# Side-chain replacements in a minibinder against an antibiotic biosynthesis monooxygenase family protein

The target was an antibiotic biosynthesis monooxygenase family protein from Actinomycetes, or possibly one domain of it.

Target sequence: MIVELAALRVAAADGAAFESAFAEADGIYRRARGWHSARLLRCVEDETRYVIEATWDHIEDQTVTFAKDGLLDEFLALVGSLFVGRPELLHYEPVGSELRRAKVADAP

Starting minibinder sequence: MIRERILEMWEISQREGTGVVFDVIDEFITEAAQRGDREALEIIKATIIELLENRNPSPHDGFVLHFYLQLAKDAIAAL

Structure prediction before any mutation:
Amino acid sequence: MIVELAALRVAAADGAAFESAFAEADGIYRRARGWHSARLLRCVEDETRYVIEATWDHIEDQTVTFAKDGLLDEFLALVGSLFVGRPELLHYEPVGSELRRAKVADAP
Amino acid sequence: MIRERILEMWEISQREGTGVVFDVIDEFITEAAQRGDREALEIIKATIIELLENRNPSPHDGFVLHFYLQLAKDAIAAL
């Protein structure tokens, strides 16, 4: 599993429009080979900052296939004009087990 | 000139591990759009495609090239 984090900026006045446009990208992502999820995160400290968090089977599904299938072009046509400056994109793999609060449902 | 300058800055950016070429592309698109220069915008667009197809960009640089490709297309459409 690969985690994509795309960091980008949007003017504060355009935040609602960008968030609505991102929601429309569902139809684009659903056609993408190896795609599993995408979530838009807005920075609490600076409302002009966003991260798109997406998960993929393999890095090439995002970096090669998404572009070759024309889906990246569709995505950027939908939201790219709202970006202030160029986005920054990195890919991560989970390391080790997730640390989380376990929910204990067992009777003693 | 536009093409040659972008290609020159691409090689420098790749050698030095910087994004300076993208600042140059941004400036060229902005200036060409401001003066309504379709021919310049078409050259910028074609050069970005050449980088994508022939210069084997990293995953990050490929994404940024696609972003500027869309900006060039949008600028052409707005003329």

All structures and outcomes described here were computed, not measured.

## Binder helix 4 and the surface around target Arg86

The first candidate changed phenylalanine 67 to tyrosine and glutamine 70 to tryptophan, both in binder helix 4, and was predicted to bind better than the starting design. Tyr67 kept the old ring's contacts with target Phe83, Arg86 and Pro87, though not Gly85. Gln70 had rested against target Leu76 and Ala77, and the larger Trp70 also reached Asp73 and Gly80. Elsewhere, binder Pro59 met target Ile59, and binder His66 lost a hydrogen bond to target Asp73. Broader coverage of the target helix may have helped, but the two replacements were not separated. Both were carried forward, making this the parent, the best design so far and the basis for further changes.

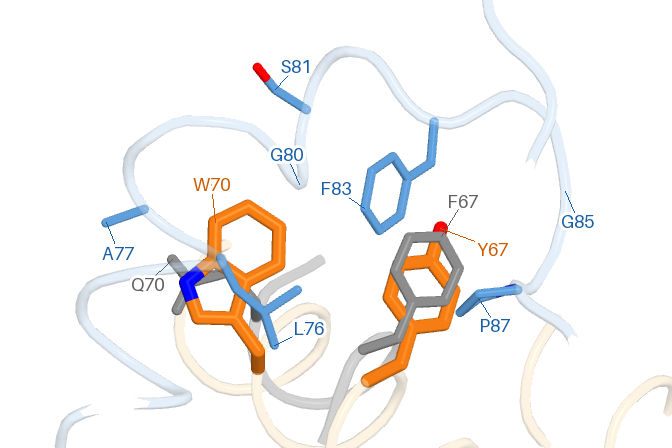
Phenylalanine 67 to tyrosine and glutamine 70 to tryptophan, with old side chains gray, new ones orange, and target residues including Leu76, Gly80 and Phe83 blue. These views use one predicted model apiece and draw its polar contacts as dashes; the text follows the consensus of the predictions, so the two can differ.

Changing phenylalanine 22 to tyrosine in helix 2 and histidine 60 to tyrosine in helix 4 was predicted to impair binding. Either ring at binder position 22 lay against target Arg86. Tyr60 touched target Glu88 and Leu89, as the histidine had, and added a hydrogen bond to Glu88. The contacts did not explain the decline, and neither replacement was kept.

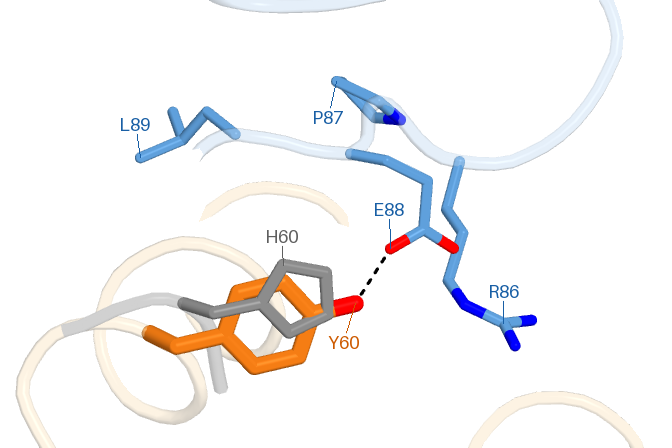
Histidine 60 to tyrosine, beside target Arg86, Pro87, Glu88 and Leu89.

With a change of tyrosine 68 to tryptophan in helix 4, predicted binding was weaker than the parent's. The tyrosine had sat against target Arg86, which the tryptophan only grazed. Binder Phe22 also lost Arg86, and binder His60 came away from target Glu88 and Leu89. The bulkier ring may have fitted poorly and shifted its neighbours, so Tyr68 stayed.

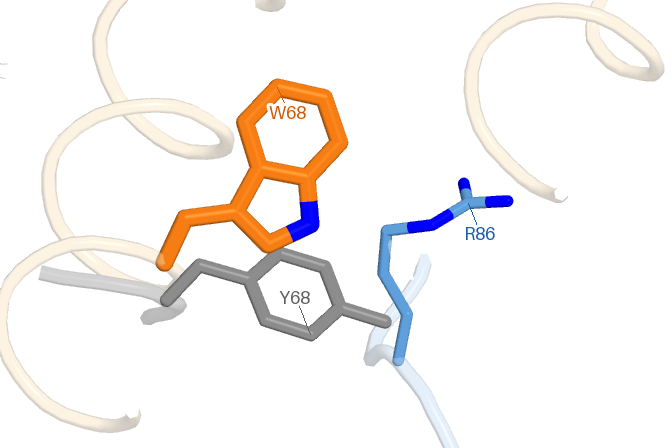
Tyrosine 68 to tryptophan, with target Arg86.

A candidate that changed tyrosine 67 to asparagine and tryptophan 70 to tyrosine was expected to be a much weaker binder. In the parent, these rings covered target Phe83, Arg86 and Pro87 and the helical surface from Asp73 to Gly80. The candidate could not be placed reliably on the target, leaving its contacts unknown, and it was dropped. Shrinking both side chains plausibly removed too much nonpolar surface.

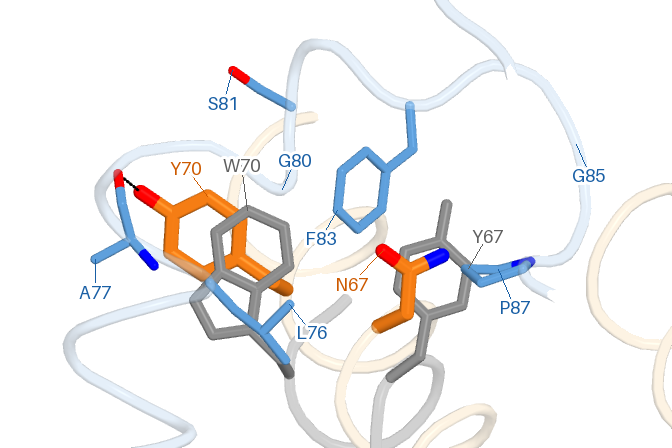
Tyrosine 67 to asparagine and tryptophan 70 to tyrosine, with target residues including Leu76, Ala77, Phe83 and Pro87.

The pairing of histidine 60 to glutamine with tryptophan 70 to glutamine was predicted to be damaging. Where His60 had leaned on target Glu88 and Leu89, Gln60 only brushed Leu89 and Leu90. Gln70 held target Leu76 and Ala77 but gave up Asp73 and Gly80. Binder Tyr67 gained target Gly85, while binder Pro59 lost target Ile59 and a salt bridge between binder Lys73 and target Asp73 disappeared. Thinner packing at either replaced position could have been responsible, and the parent stood.

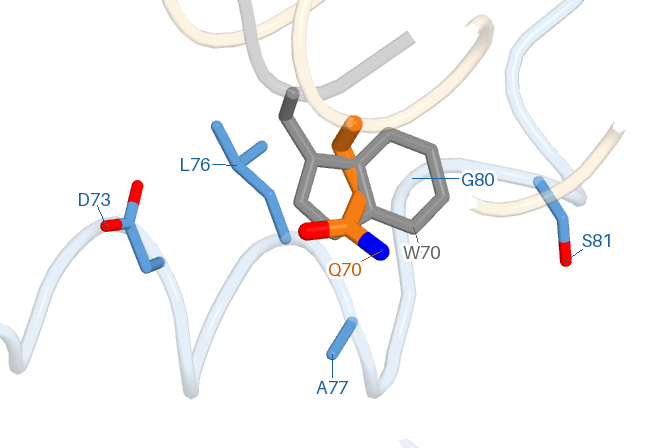
Tryptophan 70 to glutamine, opposite target Asp73, Leu76, Ala77, Gly80 and Ser81.

## The target helices and the Phe83 to Pro87 loop

Changing proline 59 to asparagine and histidine 66 to phenylalanine, both in helix 4, was predicted to improve binding. Binder position 59 traded target Ile59 for Thr63. His66 had touched target Ala67 and Leu72, and Phe66 extended that footprint to Asp73 and Leu76. A nonpolar ring probably suited this leucine-rich patch better than a polar imidazole, although Asn59 may have shared the credit. This candidate became the parent.

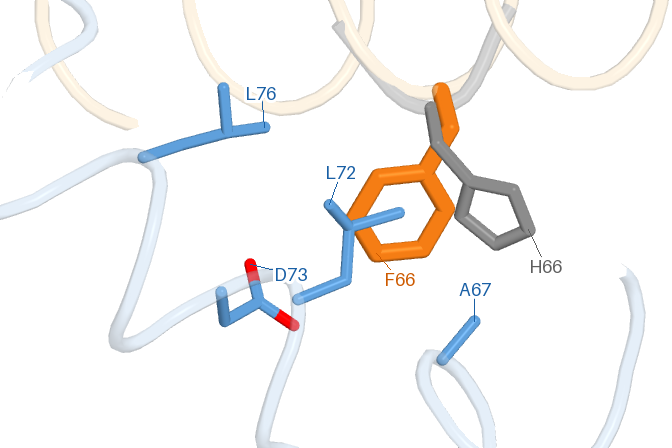
Histidine 66 to phenylalanine, among target Ala67, Leu72, Asp73 and Leu76.

On its own, returning tyrosine 67 to phenylalanine made predicted binding much weaker. In the current parent, Tyr67 formed a hydrogen bond to the backbone of target Gly85. Phe67 still touched target Phe83, Arg86 and Pro87 and even added Leu76, but it had no hydroxyl to make that bond. The result suggested that the polar link to the loop was worth more than the extra packing, and Tyr67 was retained.

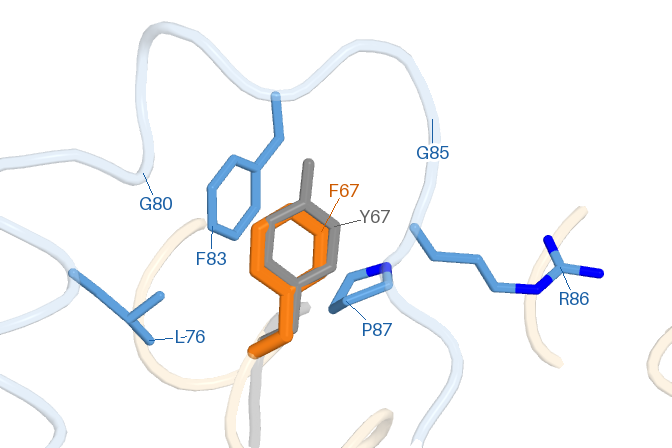
Tyrosine 67 to phenylalanine, near target Leu76, Phe83, Gly85, Arg86 and Pro87.

Lengthening aspartate 23 to glutamate in helix 2 was predicted to impair binding severely. Asp23 had formed a salt bridge with target Arg86, whereas Glu23 made only marginal contact with it. The charge was unchanged, so the extra methylene probably put the carboxylate in a poor position to pair with the arginine. The parent kept its aspartate.

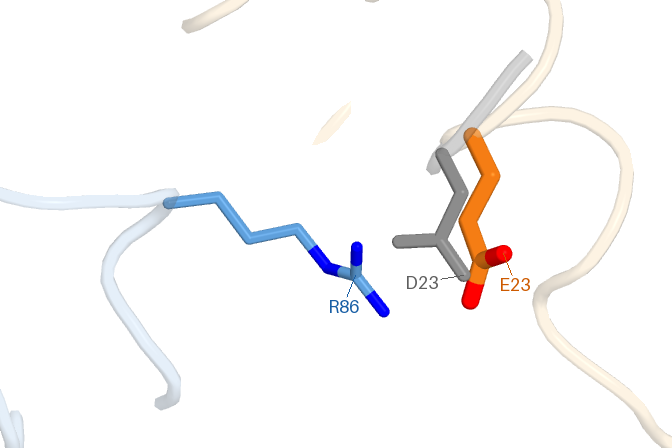
Aspartate 23 to glutamate, with target Arg86.

The next candidate changed phenylalanine 63 to lysine and tryptophan 70 to glutamine in helix 4, and was predicted to bind far worse. Phe63 had nestled among target Leu72, Pro87 and Leu89, while Trp70 covered target Leu76, Ala77 and Gly80. No dependable model of the new complex emerged. Burying a charge among nonpolar groups is generally costly, but that effect could not be separated from the loss of the tryptophan. Both replacements were discarded.

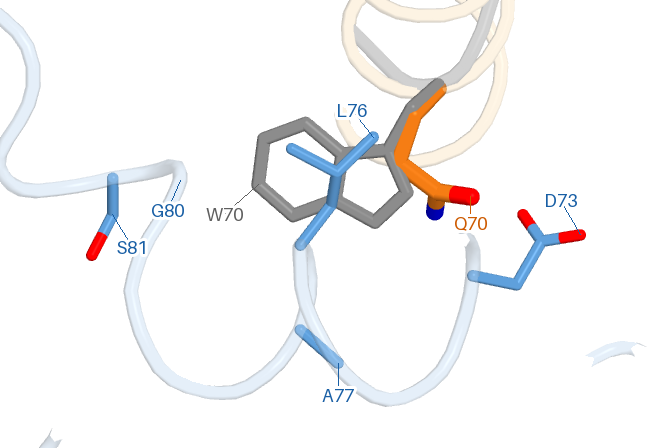
Tryptophan 70 to glutamine, with the candidate laid onto the parent's pose beside target Asp73, Leu76, Ala77 and Gly80.

Predicted binding was also much weaker after a change of asparagine 59 to glutamine. Gln59 kept the contact with target Thr63 and added a hydrogen bond to it, but neighbouring binder His60 stopped packing against target Glu88. Accommodating the longer side chain may have cost more at the target strand than the new bond repaid. Asn59 remained.

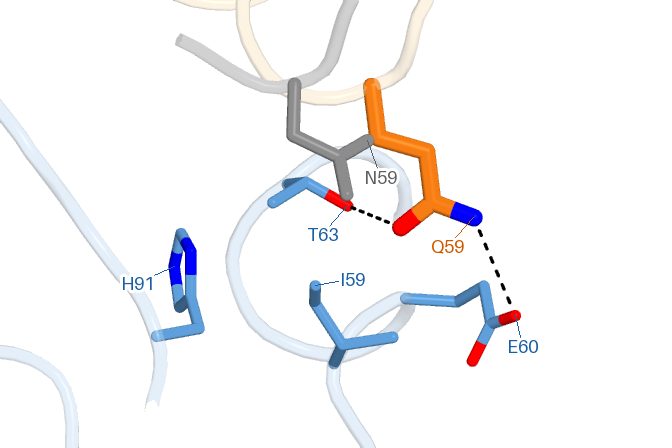
Asparagine 59 to glutamine, near target Ile59, Glu60, Thr63 and His91.

## Binder helix 4 and the target strand at Glu88

Changing leucine 71 to lysine in helix 4 was predicted to be advantageous. Neither side chain made a lasting contact with the target, and the only gain was some way off, where binder His60 now touched target Leu90. Lysine may have suited a position outside the interface or subtly adjusted the helix, but the contacts offered no direct explanation. Lys71 was carried forward in the new parent.

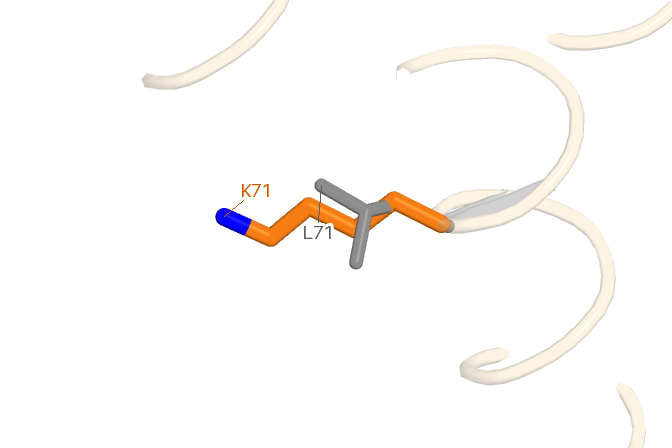
Leucine 71 to lysine, with no target residue close enough to be drawn.

Histidine 60 to glutamine and tryptophan 70 to glutamine were then tried together on this parent, and the candidate was expected to be a far weaker binder. His60 had hydrogen-bonded to target Glu88 and lain against Glu88 and Leu90. Gln60 instead bonded to the backbone of target Pro87 and Leu89 and touched Glu88 and Leu89. Gln70 kept target Leu76 and Ala77 but lacked the tryptophan's reach to Gly80 and Ser81. Binder Phe66 also lost target Asp73 and Leu76, although binder Tyr67 gained packing against target Gly85. The new backbone bonds apparently could not offset these losses, and the pair was again set aside.

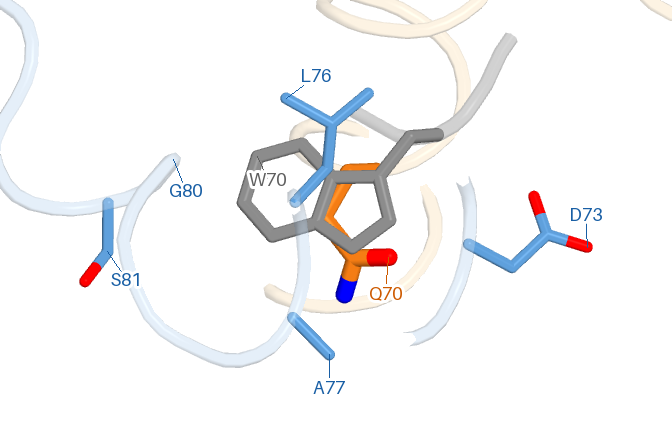
Tryptophan 70 to glutamine, facing target Asp73, Leu76, Ala77, Gly80 and Ser81.

## Binder helix 2 and the aromatic face of helix 4

Changing phenylalanine 22 to glycine and tyrosine 67 to glutamate was predicted to be highly damaging. Both parent rings had touched target Arg86, and Tyr67 had also engaged target Phe83, Pro87 and the Gly85 backbone. The candidate's position on the target was too uncertain to assign new contacts. Glycine could have loosened helix 2, and glutamate would have been a poor substitute for an aromatic surface. Neither was adopted.

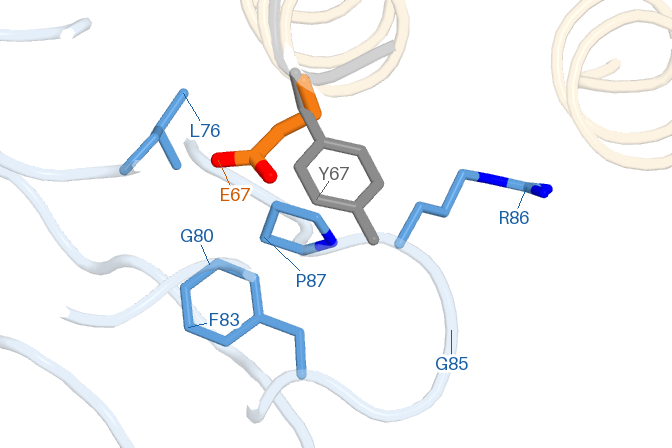
Tyrosine 67 to glutamate, with the candidate superimposed on the parent's pose near target Phe83, Gly85, Arg86 and Pro87.

A candidate combining phenylalanine 22 to valine with tyrosine 67 to phenylalanine was predicted to bind much worse. Val22 still reached target Arg86. Phe67 gained target Leu76 but lost Arg86 and the bond to Gly85. The salt bridge from binder Asp23 to target Arg86 also went, as did binder His60's hydrogen bond to target Glu88 and its contact with Leu90. Since removing the Tyr67 hydroxyl had already been costly alone, the valine's share was unclear. The parent was unchanged.

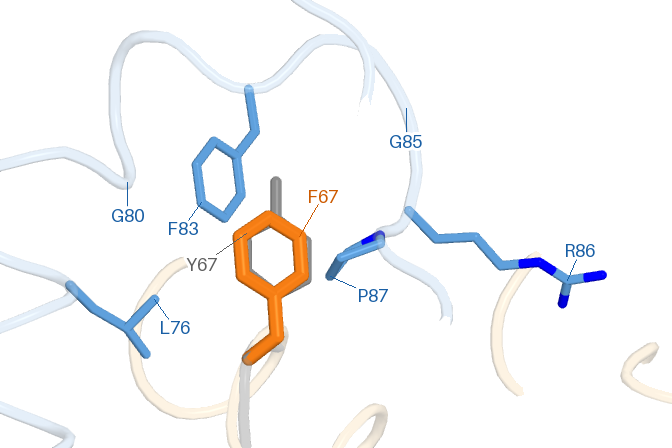
Tyrosine 67 to phenylalanine, alongside target Leu76, Gly80, Phe83, Gly85, Arg86 and Pro87.

The single change of phenylalanine 63 to leucine was predicted to be tolerated, with binding about level with the parent's. Leu63 kept target Leu89 and exchanged Leu72 and Pro87 for Gln62 and Thr63, while binder His60 lost target Leu90. The site seemed able to accept a smaller nonpolar side chain in a different arrangement. With no clear gain, Phe63 stayed.

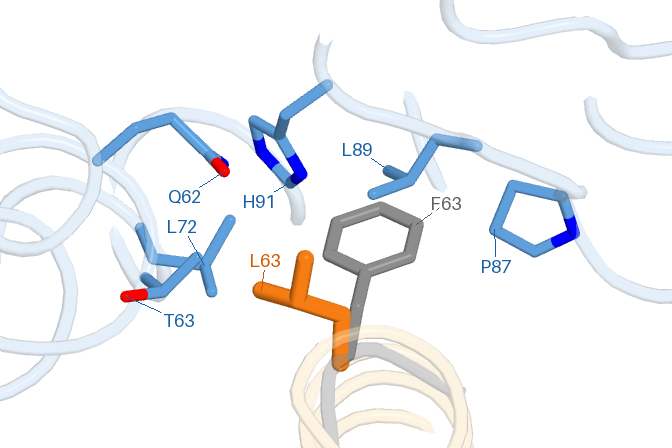
Phenylalanine 63 to leucine, among target Gln62, Thr63, Leu72, Pro87 and Leu89.

After changes of phenylalanine 22 to isoleucine and phenylalanine 66 to tyrosine, predicted binding was far weaker. Ile22 remained against target Arg86, but Tyr66 held only target Ala67 and Leu72, losing Asp73 and Leu76. Binder Tyr67 picked up that leucine. Meanwhile binder His60 lost its bond to target Glu88 and its contact with Leu90, and binder Val64 left target Arg86. A hydroxyl on a largely nonpolar patch or a branched side chain in helix 2 could have unsettled the fit, and neither was kept.

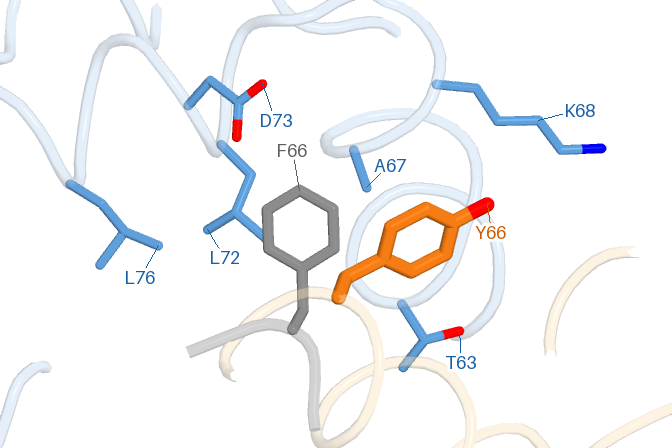
Phenylalanine 66 to tyrosine, near target Ala67, Lys68, Leu72, Asp73 and Leu76.

Changing phenylalanine 22 to proline and aspartate 23 to glycine was predicted to impair binding greatly. These replacements removed the ring and the carboxylate that helix 2 had presented to target Arg86, and no trustworthy bound arrangement was found. Proline and glycine both tend to destabilize helices, so the binder's fold may have suffered as well. The candidate was dropped.

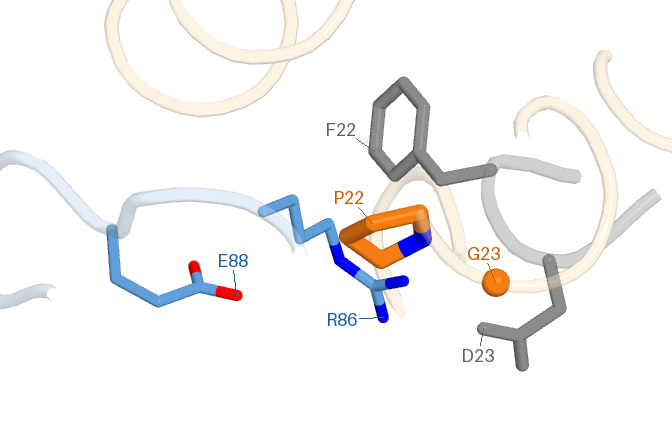
Phenylalanine 22 to proline and aspartate 23 to glycine, with the candidate laid onto the parent's pose beside target Arg86 and Glu88.

A change of tyrosine 68 to glutamate was expected to give a much weaker binder. Despite its complementary charge, Glu68 scarcely met target Arg86, against which the tyrosine had rested. Binder Asp26 gained a salt bridge to that arginine, but binder Asn59 lost target Thr63, binder His60 lost its hydrogen bond to target Glu88, and binder Phe66 lost target Asp73. Together with the earlier tryptophan result, this suggested that position 68 depended on a ring of suitable size. The replacement was not kept.

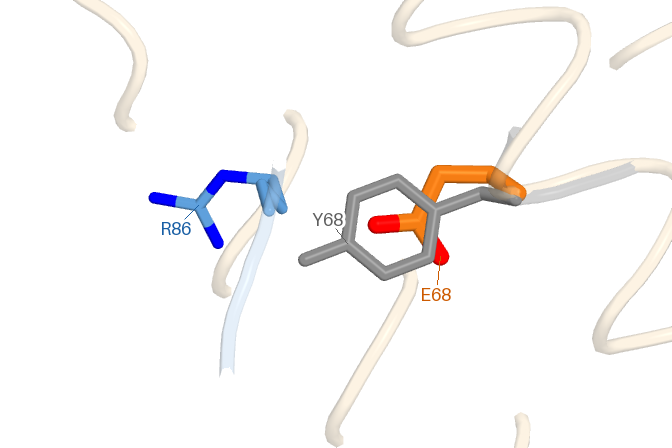
Tyrosine 68 to glutamate, with target Arg86.

## The interface as a whole

The best design overall was the parent that introduced Lys71. It combined proline 59 to asparagine, histidine 66 to phenylalanine, phenylalanine 67 to tyrosine, glutamine 70 to tryptophan and leucine 71 to lysine. Its interface was modelled with confidence, and it was predicted to bind far better than the starting design.

Final minibinder sequence: MIRERILEMWEISQREGTGVVFDVIDEFITEAAQRGDREALEIIKATIIELLENRNPSNHDGFVLFYYLWKAKDAIAAL

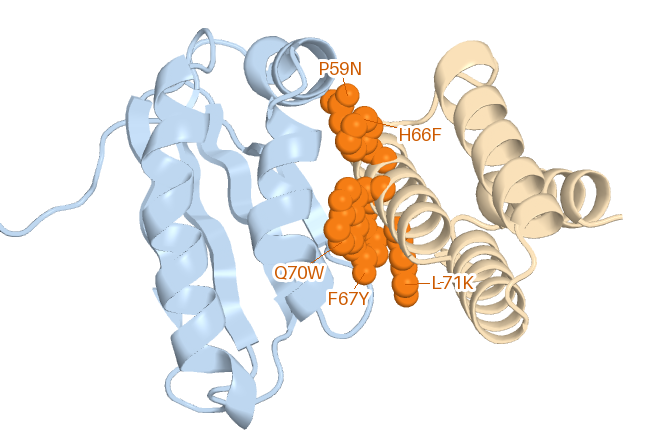
The whole final complex, with the target pale blue, the binder pale orange, and side chains that differ from the start as orange spheres.

The predictions favored a largely aromatic face on binder helix 4. This meant phenylalanine or leucine at position 63, Phe66 against target Leu72 and Leu76, and Trp70 along the target helix from Leu76 to Ser81, although positions 66 and 70 were only ever changed in pairs. The evidence was more direct for binder Tyr67, whose hydroxyl could bond to the target Gly85 backbone.

Around target Arg86, they favored the short carboxylate of binder Asp23, with packing from binder Phe22, Val64 and Tyr68. Toward the edges, the preferred design placed Asn59 by target Thr63, His60 by target Glu88 and Lys73 by target Asp73, with lysine at position 71 outside the contact surface.

The predictions disfavored lengthening binder Asp23 or Asn59, removing the Tyr67 hydroxyl, and making position 68 bulkier or acidic. They also went against combinations that stripped rings from the binding face, put charges into it, or placed glycine or proline in helix 2. An added hydrogen bond or salt bridge did not improve predicted binding when the surrounding packing was lost.